# Fitting a nanobody to a strand edge and helix of a bacterial ATP-binding protein

This site on an ATP-binding protein from the Terrabacteria group posed a mixed chemical problem. A helix with exposed nonpolar side chains lay beside a strand edge and a loop, with acidic residues scattered among them. A binder had to cover the greasy surface while satisfying polar groups that are costly to take out of water.

Target sequence: MTTEASRMTRGKGPRVVVVGPCASGKTTLVENLKSVGVDARVSGQEHSAIRNLWQRLEPDVLIALDLDLETLRERRYPTWSAGLYDVQHRRLEEAFEAADVTIDTSETPEEDVLEVALAVIAHYRASSE

Starting nanobody: QVKLEESGGGSVQAGGSLRLSCAASGHSILDKSVGWFRQVPGKEREGVARIIVILSKTWYADSVRDRFTISQDNAKNTVYLQMNSLKLEDTAIYYCTLGDVSLGPGPSIGEVWGQGTQVTVSS

All structures and binding changes came from computer predictions, with nothing measured at the bench. Numbering runs sequentially along each chain rather than following an antibody scheme.

Initially, the binder's CDR1 touched target Val101 and His123, its CDR2 lay on the helix from Glu115 to Val120, and its CDR3 followed the strand at Thr102 and Asp104 toward the loop at Glu107. Each candidate was made from, and compared with, the parent sequence, meaning the best design so far. Substitutions were carried forward only when a candidate improved on it.

## 1. Position 31

Changing aspartate 31 to phenylalanine was predicted to boost binding greatly. In CDR1, the aspartate had rested against target Val101 alone, whereas the ring also reached Val120 and His123 on the target helix. Covering this largely nonpolar patch with an aromatic group probably cost less than burying a charge. This candidate became the parent sequence.

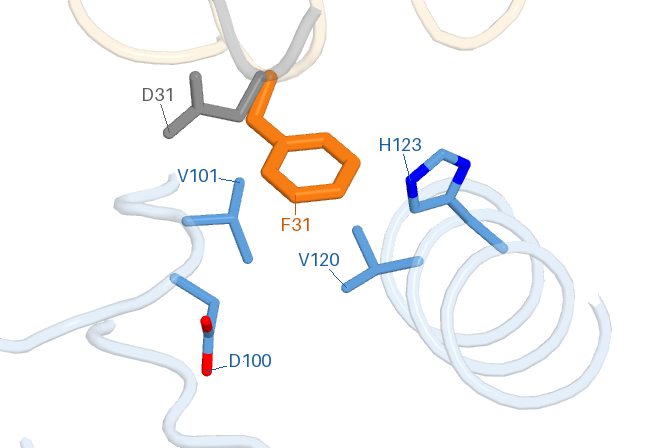
Aspartate 31 to phenylalanine, with the old side chain gray, the new one orange, and target Asp100, Val101, Val120 and His123 blue. Dashes in these pictures mark polar contacts in a single prediction; the text counts only contacts that most of the models share.

## 2. Positions 102 and 104

Serine 102 to threonine with glycine 104 to isoleucine, both in CDR3, diminished predicted binding. The threonine stayed peripheral. Binder Gly104 had formed a main-chain hydrogen bond with target Glu107, which isoleucine replaced with packing, and binder Leu103 lost its backbone bond to target Thr108. A branched residue may have disfavored the turn that glycine allowed.

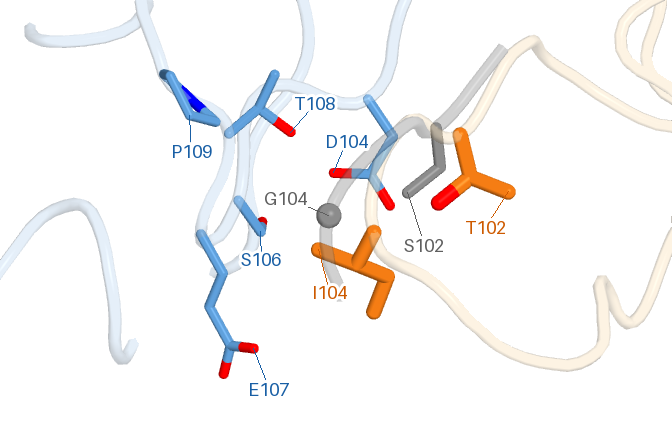
Glycine 104 to isoleucine and serine 102 to threonine, near target Asp104, Glu107 and Thr108.

## 3. Positions 102 and 105

Predicted binding hardly moved with serine 102 to arginine and proline 105 to glutamate. The arginine gained a salt bridge to target Glu107, while binder position 105 only grazed that residue before and after. An exposed ion pair often repays little more than the cost of shedding water, although the substitutions could also have offset each other.

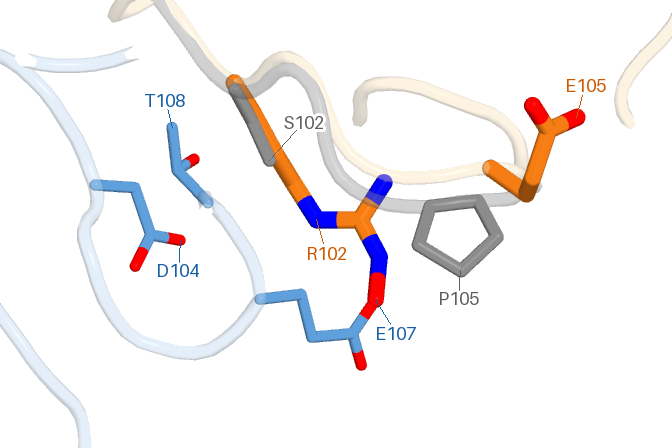
Serine 102 to arginine and proline 105 to glutamate, beside target Asp104, Glu107 and Thr108.

## 4. Positions 31, 104 and 105

Together, phenylalanine 31 to tryptophan, glycine 104 to threonine and proline 105 to threonine were predicted to diminish binding sharply. Tryptophan touched the same target residues as phenylalanine. Binder Thr104 lost the main-chain bond to target Glu107, and binder Thr105 made no lasting contact. Either the altered loop or the larger ring could have been responsible.

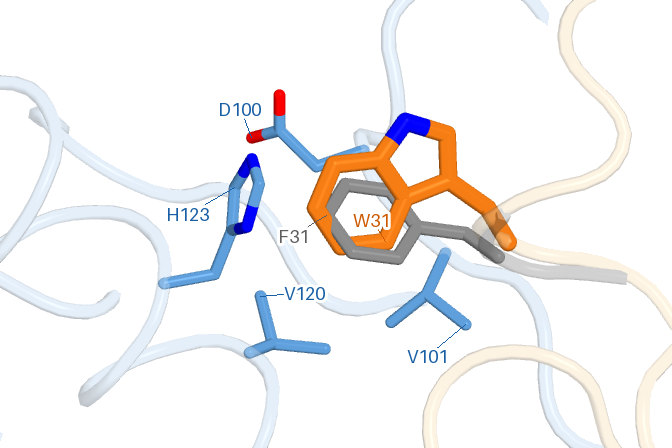
Phenylalanine 31 to tryptophan, with target Val101, Val120 and His123.

## 5. Positions 100, 102 and 103

A large predicted loss followed aspartate 100 to glycine, serine 102 to aspartate and leucine 103 to isoleucine. Glycine removed a negative charge near target Asp66, but the new aspartate placed one beside target Asp104. The isoleucine still lay against target Thr108, without leucine's backbone hydrogen bond. Fresh repulsion and the missing bond were both plausible causes.

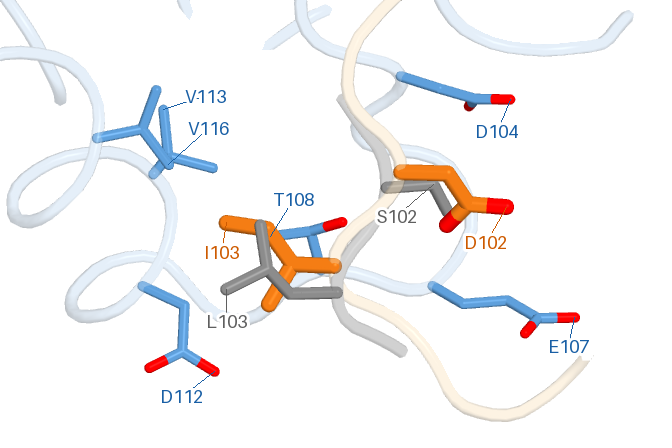
Leucine 103 to isoleucine and serine 102 to aspartate, among target Asp104, Thr108, Asp112 and Val116.

## 6. Position 102

Serine 102 to alanine left predicted binding essentially unchanged. Both residues merely brushed target Asp104 and Thr108, suggesting that the hydroxyl contributed little.

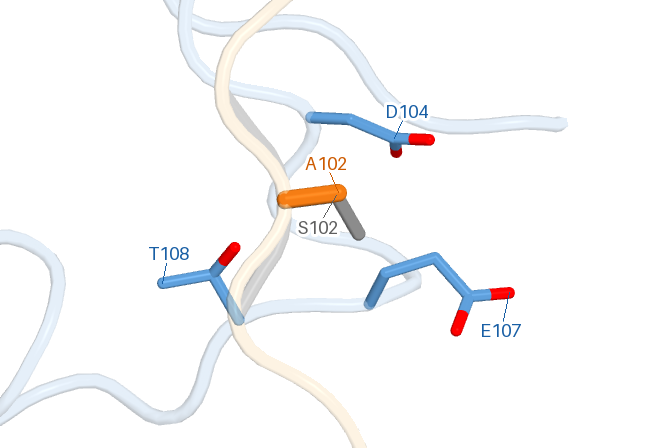
Serine 102 to alanine, near target Asp104, Glu107 and Thr108.

## 7. Positions 100 and 104

The candidate carrying aspartate 100 to glutamate and glycine 104 to tyrosine was predicted to bind less well. The longer acid approached target Asp104 as well as Asp66, probably adding repulsion. As in candidate 2, replacing the glycine coincided with losing backbone bonds to target Glu107 and Thr108.

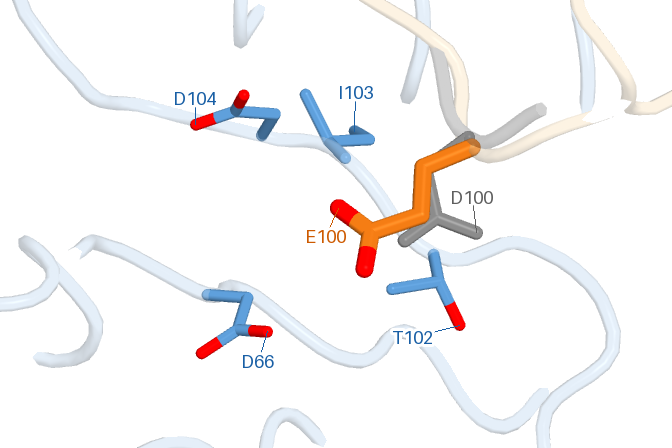
Aspartate 100 to glutamate, with target Asp66, Thr102 and Asp104.

## 8. Position 101

On its own, valine 101 to glycine diminished predicted binding severely. This CDR3 valine had paired its backbone with target Thr102 and Asp104 while its side chain nestled against target Ile103 and Val116. Glycine kept only the bond to Asp104, and neighboring binder residues lost contacts too. Valine favors extended strands, so it likely supplied both nonpolar packing and backbone order.

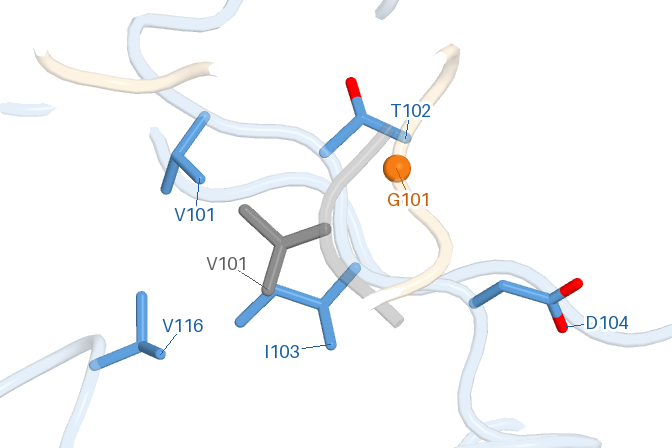
Valine 101 to glycine, opposite target Thr102, Ile103, Asp104 and Val116.

## 9. Positions 54, 55 and 101

Combining isoleucine 54 to threonine, leucine 55 to glutamine and valine 101 to leucine was predicted to diminish binding greatly. In CDR2, threonine let go of target Ala119, and glutamine put a polar group against target Val116. The new leucine preserved strand pairing but touched target Val101 instead of Ile103. Poorer nonpolar fit in either region could explain the loss.

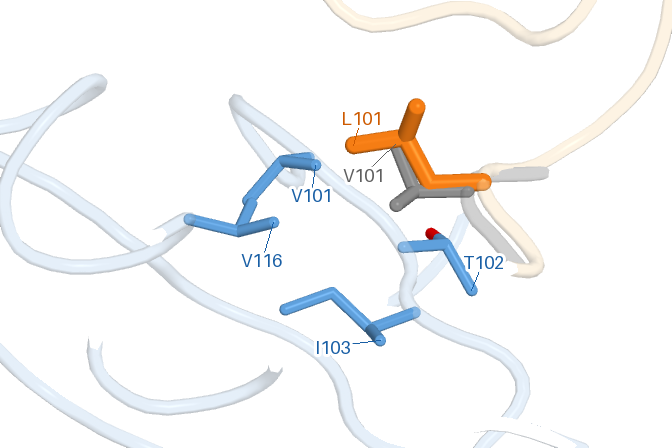
Valine 101 to leucine, facing target Val101, Thr102, Ile103 and Val116.

## 10. Position 102

With serine 102 to tyrosine, predicted binding held about level. The ring settled against target Asp104, while binder Leu103 gained contact with target Val116 and lost its bond to Thr108. Position 102 apparently had room for bulk but little use for it.

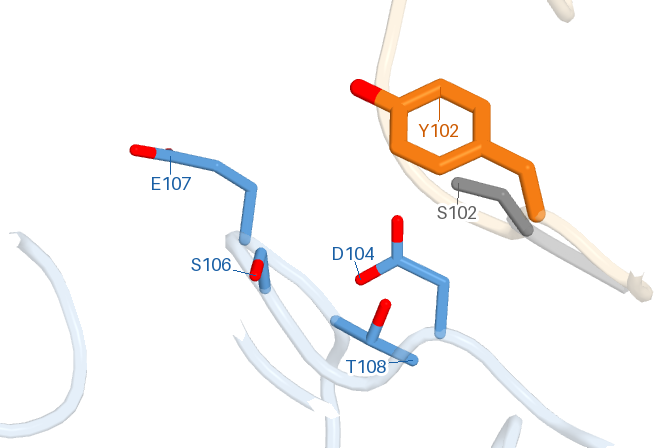
Serine 102 to tyrosine, beside target Asp104, Ser106, Glu107 and Thr108.

## 11. Positions 54, 55 and 100

Isoleucine 54 to histidine, leucine 55 to tyrosine and aspartate 100 to serine brought a steep fall in predicted binding. Histidine still touched target Ala119, serine still touched target Thr102, and tyrosine added hydrogen bonding to the target backbone at Glu115 and Val116. However, binder Val101 lost contact with target Ile103. Bulkier residues on the helix may have disturbed the fit along the strand.

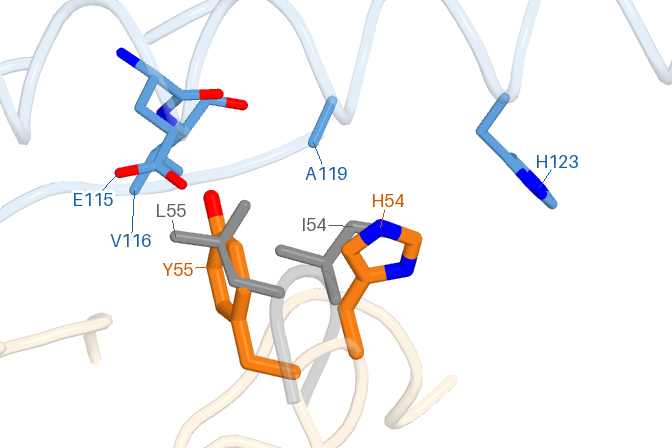
Leucine 55 to tyrosine and isoleucine 54 to histidine, with target Glu115, Val116, Ala119 and His123.

## 12. Position 101

Changing valine 101 to arginine was predicted to diminish binding drastically. The nanobody shifted, and the arginine lay against target Phe96 and Thr102 without valine's strand pairing. Binder Leu103 also came away from target Thr108 and Asp112. The small nonpolar recess presumably could not house a long, charged side chain.

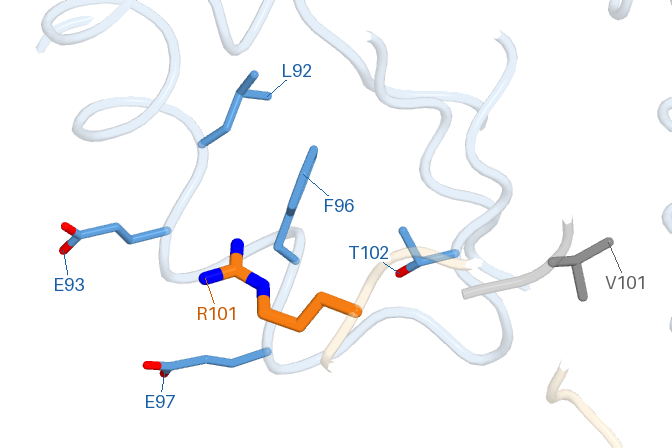
Valine 101 to arginine, with the old binder laid onto the new pose near target Leu92, Glu93, Phe96, Glu97 and Thr102.

## 13. Positions 100 and 103

Aspartate 100 to serine with leucine 103 to proline boosted predicted binding, and both entered the parent sequence. Serine kept the contact with target Thr102 while removing the charge near Asp66. Proline touched target Thr108 but gave up leucine's hydrogen bond there and its contact with Asp112. Relief of repulsion seemed the likelier benefit, though neither substitution was tested alone and the same serine had not rescued candidate 11.

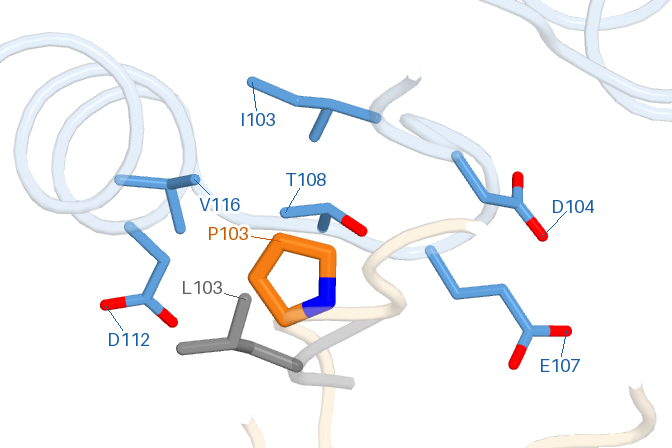
Leucine 103 to proline, near target Glu107, Thr108, Asp112 and Val116.

## 14. Positions 55, 100 and 103

Leucine 55 to isoleucine, serine 100 to glycine and proline 103 to leucine were together predicted to boost binding, giving a new parent sequence. Isoleucine retained the contacts with target Glu115 and Val116, glycine only skimmed target Thr102, and the restored leucine formed a main-chain bond with target Glu107. Elsewhere, binder Ile54, Lys57 and Ile109 gained packing against target Val120, Asp112 and Thr102, respectively. This suggested a broadly improved fit that could not be assigned to one substitution.

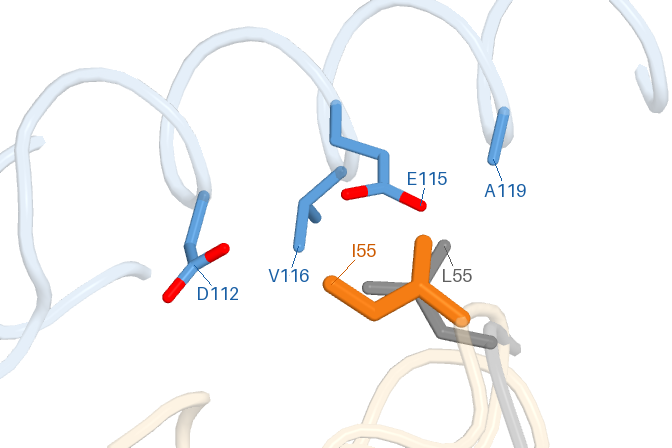
Leucine 55 to isoleucine, with target Asp112, Glu115, Val116 and Ala119.

## 15. Positions 103, 106 and 109

Leucine 103 to glycine, glycine 106 to tryptophan and isoleucine 109 to leucine diminished predicted binding. Binder Gly103 bonded to target Thr108 instead of Glu107. Tryptophan lost the glycine's hydrogen bond to target Glu107, and the new leucine lost the isoleucine's packing against target Asp66 and Thr102. A regained bond between binder Gly104 and target Glu107 evidently did not compensate.

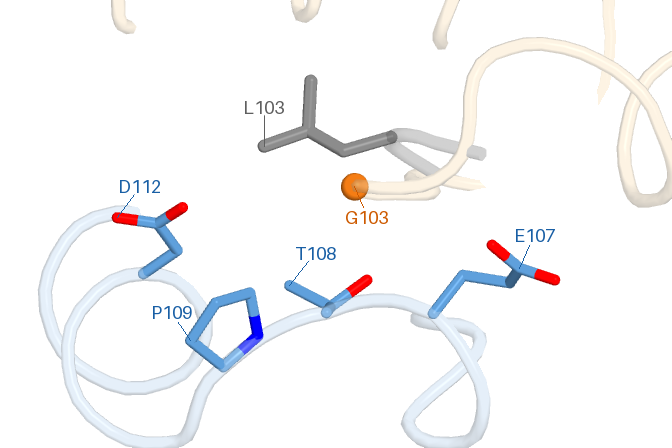
Leucine 103 to glycine, beside target Glu107, Thr108, Pro109 and Asp112.

## What this target wants from a binder

Candidate 14 was the best overall and was predicted to bind far better than the start. Its net substitutions were aspartate 31 to phenylalanine, leucine 55 to isoleucine and aspartate 100 to glycine.

Final nanobody: QVKLEESGGGSVQAGGSLRLSCAASGHSILFKSVGWFRQVPGKEREGVARIIVIISKTWYADSVRDRFTISQDNAKNTVYLQMNSLKLEDTAIYYCTLGGVSLGPGPSIGEVWGQGTQVTVSS

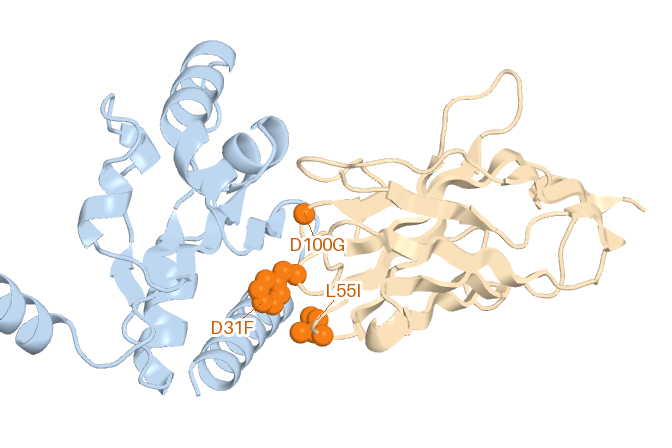
The final complex, with the target pale blue, the binder pale orange, and side chains that differ from the start as orange spheres.

The predictions most clearly favored phenylalanine at binder position 31, covering target Val120 and His123, and valine at binder position 101, pairing with the strand while packing against target Ile103 and Val116. Single substitutions supported both choices, and also showed that binder position 102 tolerated small or aromatic residues without gain.

Combined substitutions gave less certain guidance. On the binder, they favored aliphatic residues at 54 and 55 against the helix, a small uncharged residue at 100, and isoleucine at 109. They also favored glycines at 104 and 106, in a loop that offered its backbone to target Glu107, with leucine or proline acceptable at 103. The predictions argued against glycine or arginine at 101, polar or aromatic replacements at 54 and 55, bulk at 104, and acidic side chains facing target Asp66 or Asp104.